# A nanobody against ribosomal protein uS17

The target was small ribosomal subunit protein uS17 from Atribacterota.

Target sequence: MADRKRFTGEIISNKMDKTVLVRVTRISEHPFYKKKMKKSKKYKAHDEAGICEIGDRVIIEETKPLSKTVRWRVVDVTLKAKVKGGEDIDSTENNA

Starting nanobody, numbered sequentially rather than by an antibody scheme: QVQLVESGGGLVQAGGSLRLSCAASGFTGSILRMAWYRQAPGKEREWVAAINYRGGTTRYADSVKGRFTISRDNAKNTVYLQMNSLKPEDTAVYYCNVEEEHGGYEVKSYWGQGTQVTVSA

The predicted pose of the binder on its target:
């Protein structure tokens, strides 16, 4: 099997047909100043099932180019977007 | 060291049931997803079912929908596959798969050794 990269990130656009825009954010520490730094990159990924909504967290995987700009596919949605009231909303009781 | 231990495989007659277990240990990052795959002799490995760790959302391949149920026990870091109404075409080695987040963005996949399921007519 080809060794393919996988990233996790947040859906920020789903306006295109079966194509989503995913923001992948790396948090790192500046080696000199010891401050946390955020760097983000946007990836176009194919959502074959059409299930992604803005705010969802997903896993994307490198794939054969599906177009000139789409080189990733959505593997799964790992967390659905929810309105938070300041508490952890990790509830399996909804069975969604 | 990451370890995935599968159990529950065996020989069963068509129409029967089995429950597979996969116990996961040794992870240093957050678990994102646990899944089952299977590989029949002479065929490529295929996805069967997945469960998202925090949200509990489950997904299934079309060939097993309504017959198989994936579930988890977060306290034990264990995922289960309840397989009902088994058919001879379900015969395969079943593999546990875990995907772990590293560095806030990178995903690593780990695989178990597999457990044999054989369904006789």
């Amino acid at each position: 099997m080809a060794d393919r990269k996988r990233f996790t990130g947040e859906i920020i656009s789903n306006k295109m047909d079966k194509t989503v825009l995913v923001r992948v954010t790396r948090i790192s520490e500046h080696p000199f100043y010891k401050k946390k730094m955020k760097k983000s990159k946007k990836y176009k990924a194919h959502d074959e099932a059409g299930i992604c909504e803005i705010g969802d967290r997903v896993i994307i995987e490198e794939t054969k180019p599906l177009s000139k700009t789409v080189r990733w596919r959505v593997v799964d949605v790992t967390l659905k977007a929810k309105v938070k009231g300041g508490e952890d909303i990790d509830s399996t009781e909804n069975n969604a | 060291q990451v370890q995935l231990v599968e159990s529950g495989g065996g020989l069963v007659q068509a129409g029967g049931s089995l429950r597979l277990s996969c116990a996961a240990s040794g992870f240093t990052g957050s678990i994102l997803r646990m899944a089952w795959y299977r590989q029949a002799p002479g065929k490529e490995r295929e996805w069967v079912a997945a469960i998202n760790y925090r949200g509990g959302t489950t997904r299934y391949a079309d060939s097993v929908k309504g017959r198989f149920t994936i579930s988890r026990d977060n306290a034990k870091n264990t995922v289960y596959l309840q397989m009902n109404s088994l058919k001879p075409e379900d015969t395969a080695v079943y593999y546990c798969n875990v995907e772990e987040e590293h560095g806030g963005y990178e995903v690593k996949s780990y695989w178990g050794q597999g457990t044999q399921v054989t369904v006789s007519a």

All structures and binding effects described here came from computation, not from experiment.

## The binder's loops against the target's strands

The first mutant combined R33E, R54L, G55R and Y105R, and its predicted affinity was compromised. In the starting binder, R33 of CDR1 formed a salt bridge with target D76, although it also lay near the like charge of target R6. Y105 of CDR3 rested on target F7, V24 and R26, with a hydrogen bond to R26 and a backbone pairing with T8. Binder R54 and G55 had no lasting contacts. The mutant could not be placed reliably on the target. Charge repulsion was a plausible cause, since an acid now stood where it would face D76 and a base where it would face R26. The starting design remained the parent sequence, the best so far and the basis for the next mutant.

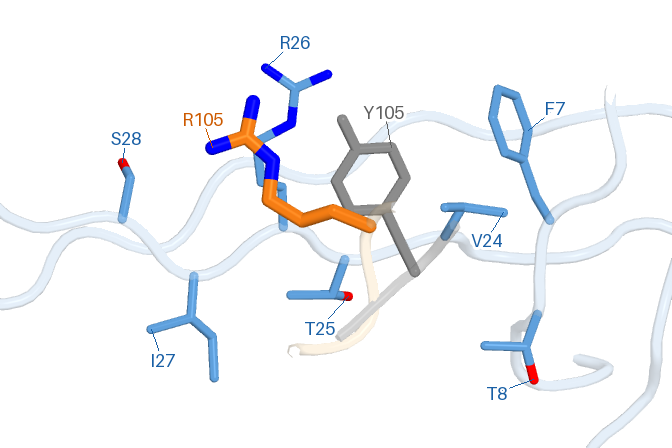
Y105R is laid onto the earlier pose near target F7, T8, V24 and R26, with the old side chain gray, the new one orange and target residues blue. In every panel, a dashed line is a polar contact in that particular model; the discussion ignores those that don't recur across predictions.

When edited by N52Y and E106M, the binder was predicted to bind the target more strongly. N52 in CDR2 had touched target T78 and hydrogen-bonded to the backbone of V77. The tyrosine instead hydrogen-bonded to target D76 and lay against both D76 and T78, while binder position 106 only grazed target R6 and F7 before and after. The pose shifted, giving binder R59 and G103 hydrogen bonds to the backbones of target V77 and I27, respectively, but bringing binder R54 near the like charge of target R57. The broader reach of the tyrosine probably helped, though neither substitution was tested alone. Both were carried forward.

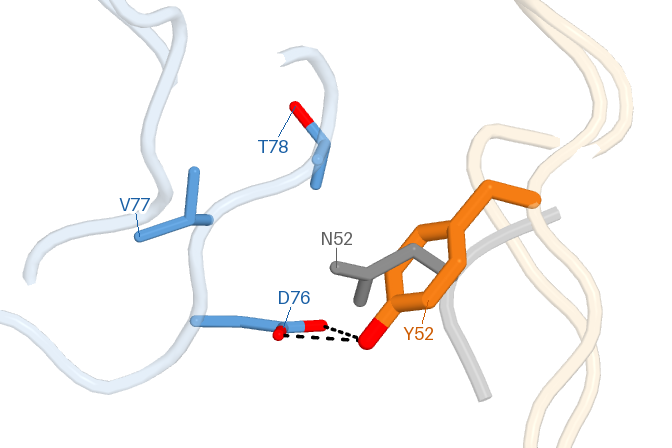
N52Y is shown beside target D76, V77 and T78.

Introduced into this binder, E99D and Y105Q were a large setback for predicted binding. Binder E99 had formed a salt bridge with target R6 and leaned on I59, while Y105 covered the target's F7, V24 and R26. No dependable pose emerged. Aspartate preserves the charge on a shorter side chain, whereas glutamine gives up the aromatic ring altogether, so the lost ring seemed the likelier cause. The pair was discarded.

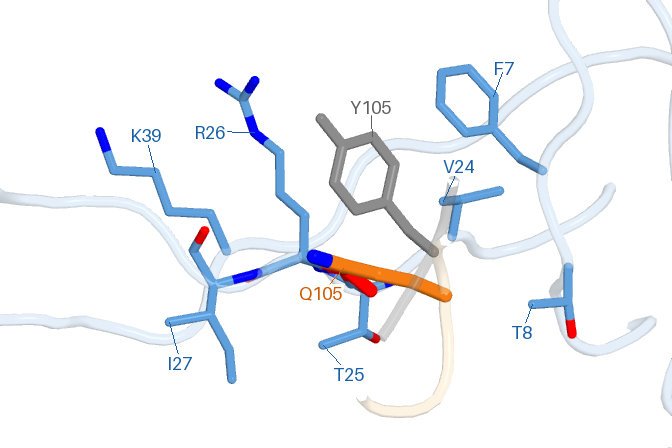
Y105Q is shown with target F7, T8, V24, R26 and their neighbors.

## Target V77 to K80, and the surroundings of R6

With Y53P and T57R swapped in, the nanobody ended up a stronger binder in the model. Neither original residue had held a steady contact, and P53 made none either. The new binder R57, however, hydrogen-bonded to the backbone of target V77, a role that binder R59 gave up, and lay along target K80. As the pose adjusted, binder L32 gained contact with target T8, and binder R54 with target L79. Arginine's length probably let it span a gap that threonine could not, although proline may also have helped by stiffening the loop. Both substitutions entered the parent sequence.

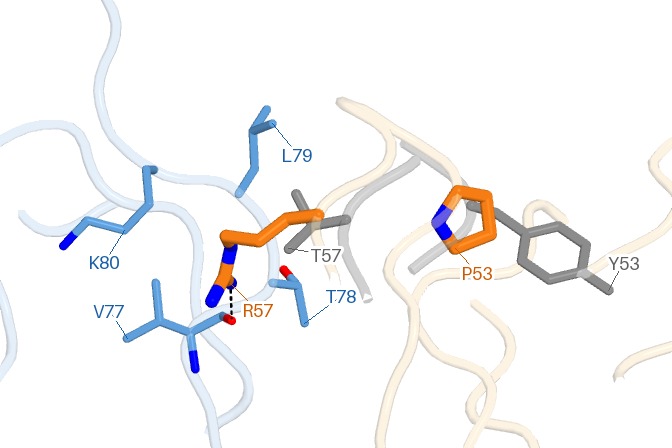
T57R and Y53P are shown with target V77, T78, L79 and K80.

The binder bearing E99D and S109Q was predicted to engage the target about as tightly as the parent sequence did. D99 preserved both the salt bridge with target R6 and the contact with I59, suggesting that the shorter acid could do the same job. Binder S109 had scarcely reached R6, whereas Q109 lay against it and formed a hydrogen bond. These added contacts brought no evident gain, and the pair was not retained.

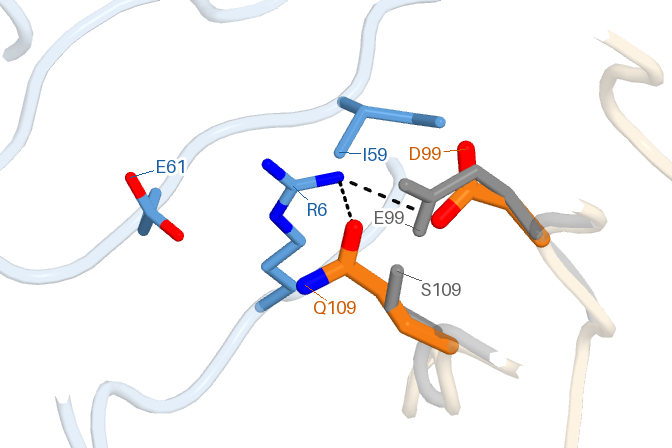
E99D and S109Q are shown near target R6, I59 and E61.

## CDR2 and CDR3 across the site

Y52H with Y105E was computed to be unfavorable for binding. The pose shifted, yet both positions kept their partners: H52 still hydrogen-bonded to target D76 and touched T78, and E105 still met target F7, V24 and R26 and paired with the T8 backbone. The contacts therefore did not explain the loss. One possibility was that a carboxylate suited the nonpolar F7 and V24 less well than a ring did, even with R26 nearby. The parent sequence was kept.

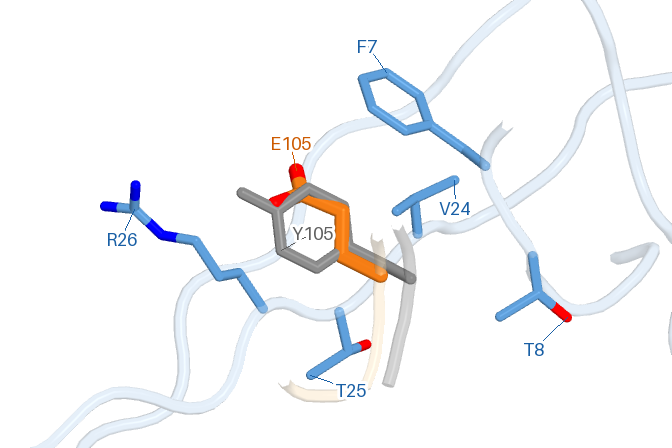
Y105E is shown against target F7, T8, V24, T25 and R26.

Introduced into the binder, G55L and E99D gave a predicted affinity that was severely compromised. In the parent sequence, G55 only brushed target L79, and E99 paired with target R6. The mutant had no trustworthy pose from which to read new contacts. Because D99 had been tolerated alongside Q109, suspicion fell on the leucine, which might have crowded or restricted CDR2 in this setting, or on the combination. The mutant was set aside.

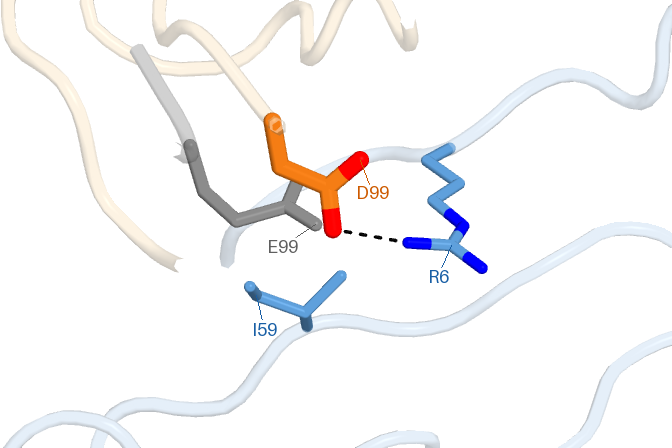
E99D is shown beside target R6 and I59.

When edited by Y52Q, R54L, E101Y and V107D, the binder was expected to bind far less strongly. All four positions had touched the target: Y52 at D76 and T78, R54 at L79, and E101 at T8. Binder V107 had nestled among target R6, F7, T8 and I59 while pairing with the R6 backbone. Burying a charge in that partly nonpolar site could well have been costly, but with four substitutions and no reliable pose, the blame could not be assigned. None was kept.

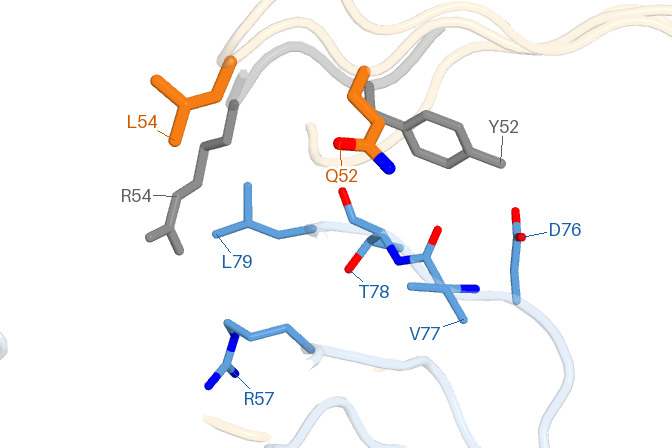
Y52Q and R54L are laid onto the earlier pose near target R57 and D76 to L79.

## Around target D76

Introduced together, R33E, Y52P, R54P and G103N were a major setback for modelled binding. Binder R33 and Y52 had both held target D76, R54 had rested on target L79, and G103 had by now only skimmed target T25 to I27. The model found no convincing placement for the mutant. Glutamate might have repelled D76, and two prolines flanking P53 might have distorted CDR2. The parent sequence stood.

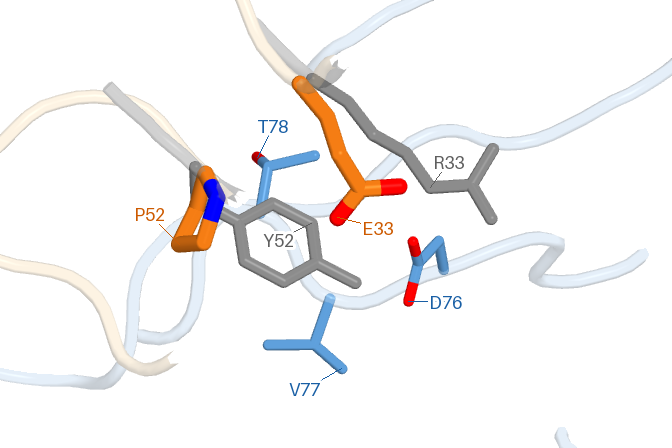
R33E and Y52P are laid onto the earlier pose beside target D76, V77 and T78.

With R33V and R54F swapped in, the nanobody was predicted to bind much like the parent sequence. V33 lost the salt bridge and made only glancing contact with target I59 and D76. F54 removed the positive charge near target R57, but only brushed T78 and L79. Either the bridge from position 33 was dispensable, perhaps because binder R59 also paired with D76, or its loss was offset by reduced repulsion. The substitutions were not adopted.

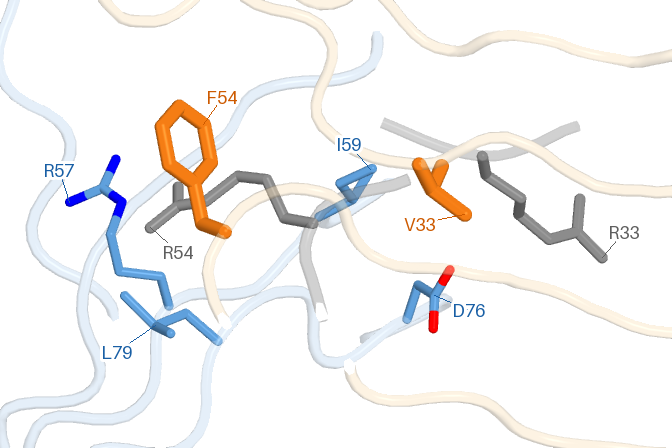
R54F and R33V are shown with target R57, I59, D76 and L79.

The binder bearing Y52N and R57S engaged the target less tightly in the model than the parent sequence did. N52 kept a hydrogen bond to target D76 and contact with T78, but no longer lay against D76 as the ring had. S57 lost its hold on both the target's V77 backbone and K80. Among other rearrangements, binder R33 came near the like charge of target R6. Shortening these two side chains thus appeared to undo useful contacts, in keeping with the earlier gains at both positions, and the mutant was dropped.

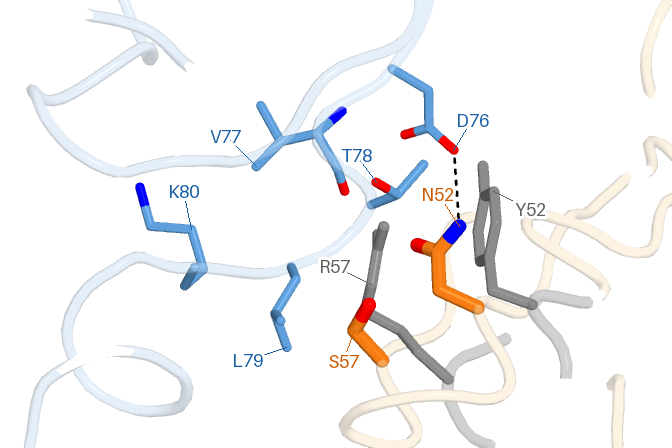
Y52N and R57S are shown along target D76 to K80.

## CDR3 beside target V24 to I27

The combination of R33K, Y52F, E101D and Y105I was strongly unfavorable for predicted binding. Three of these substitutions were conservative, but each altered a contact residue. K33 changed the group that had bridged to target D76, F52 lacked a hydroxyl to offer that same acid, and D101 shortened a side chain resting on target T8. I105 put a branched side chain where a flat ring had covered target F7, V24 and R26. No secure pose was obtained. Preserving charge and hydrophobic character was apparently not enough, and the parent sequence was unchanged.

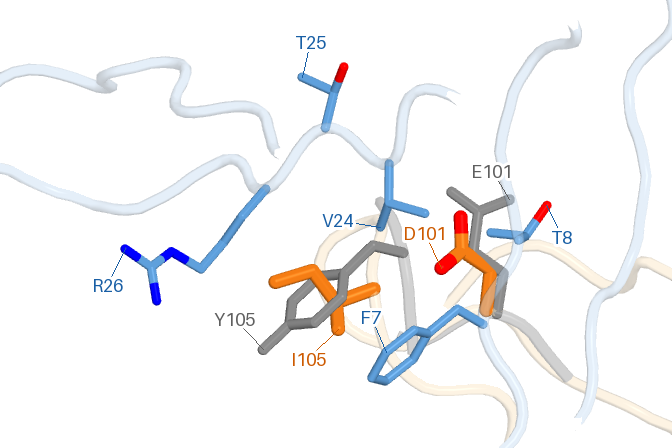
Y105I and E101D are shown with target F7, T8 and V24 to R26.

Introduced into the binder, E99D, H102Y, G104S and S109Q gave an improved predicted affinity. Binder G104 had made only faint contact with the target, whereas S104 lay against target I27 and hydrogen-bonded to its backbone. Y102, like the histidine before it, had no steady partner. D99 kept the salt bridge to target R6, and Q109 again added a hydrogen bond to it. Since E99D and S109Q had been neutral on this same parent sequence, the gain seemed to require one or both of the other substitutions, with S104 offering the more visible explanation. All four were carried forward.

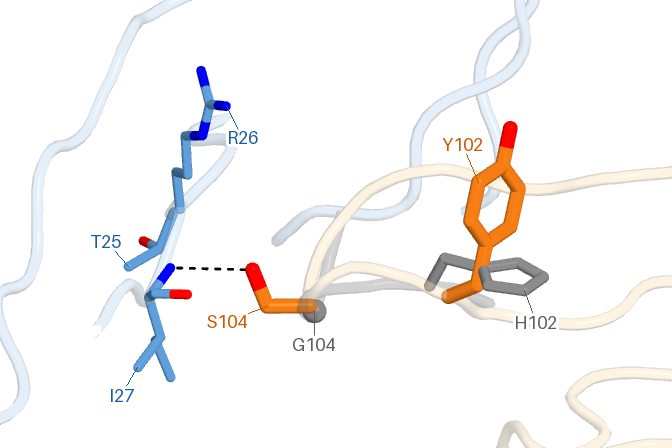
G104S and H102Y are shown near target T25, R26 and I27.

## CDR1 and CDR2 along target D76 to K80

When edited by Y52V and G55L, the binder was expected to bind about as strongly as before. V52 still touched target D76 and T78 but lost the hydrogen bond. L55 spread across target V77 to K80, where glycine had made no steady contact. In the shifted pose, binder R57 lost its bond to the V77 backbone, while binder Y37 gained one to target R6. New contacts may have balanced the lost ones. Leucine at 55 could evidently be accommodated, even with D99 present, so its earlier failure seemed to depend on context. The parent sequence was retained.

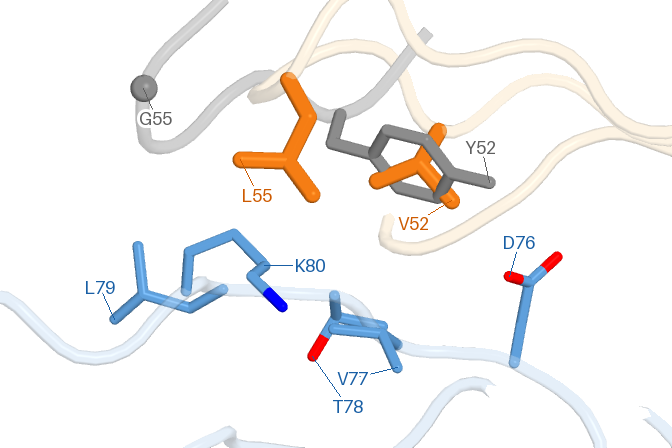
Y52V and G55L are shown along target D76 to K80.

Introduced into this binder, S30I and G55L were a setback for predicted binding. Position 30 made no steady contact in either form, and L55 again covered target V77 to K80. This time the pose moved so that binder R33 lost its salt bridge with target D76, and binder R57 again lost its bond to V77. A new hydrogen bond from binder R54 to target T78 apparently did not compensate. The leucine may have gained its contacts by displacing more useful ones, and neither substitution was kept.

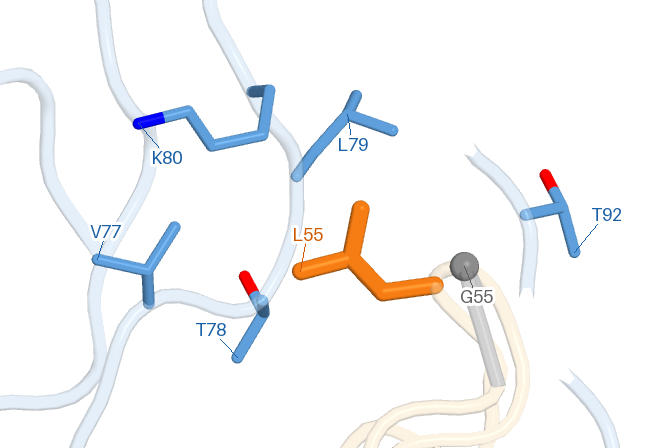
G55L is shown near target V77 to K80, with the old binder laid onto the new pose.

With R33N, Y52R, G56T and E101H swapped in, the nanobody ended up a much weaker binder by prediction. The substitutions replaced R33 and Y52, both partners of target D76, along with E101, which had rested on target T8. G56 had made no lasting contact. An arginine at 52 might in principle have paired with D76, but no credible pose formed and the cause remained unresolved. The mutant was discarded.

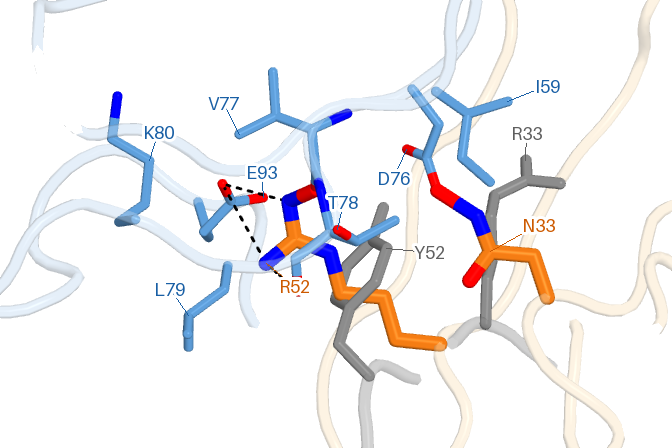
Y52R and R33N are shown with target I59 and D76 to K80.

## The interface as a whole

The best design carried N52Y, Y53P, T57R, E99D, H102Y, G104S, E106M and S109Q. It was predicted to bind far better than the starting nanobody, with moderate confidence in the modelled interface.

Final sequence: QVQLVESGGGLVQAGGSLRLSCAASGFTGSILRMAWYRQAPGKEREWVAAIYPRGGRTRYADSVKGRFTISRDNAKNTVYLQMNSLKPEDTAVYYCNVDEEYGSYMVKQYWGQGTQVTVSA

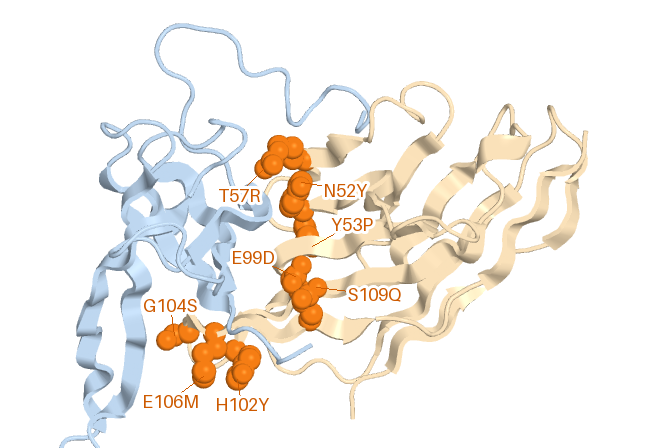
The final complex is shown with the target pale blue, the binder pale orange and the side chains that differ from the start as orange spheres.

In CDR3, the predictions favored backbone pairing with target R6 and T8, with valine at 107 against F7 and I59 and tyrosine at 105 over F7, V24 and R26. Every mutant that replaced either residue fared worse, although always in company with other substitutions. Either acid at binder 99 could pair with target R6, and a small hydrogen-bonding residue at 104 suited the target's I27 backbone.

In CDR2, the predictions favored tyrosine at 52 against target D76 and T78, and a long hydrogen-bond donor at 57 reaching the target's V77 backbone. Binder arginines at 33 and 59 complemented D76, though valine at 33 was tolerated alongside F54, as was valine at 52 alongside L55. The predictions argued against an acid at binder 33, charge at 105 or 107, a run of prolines in CDR2, and, in most settings, bulk at 55.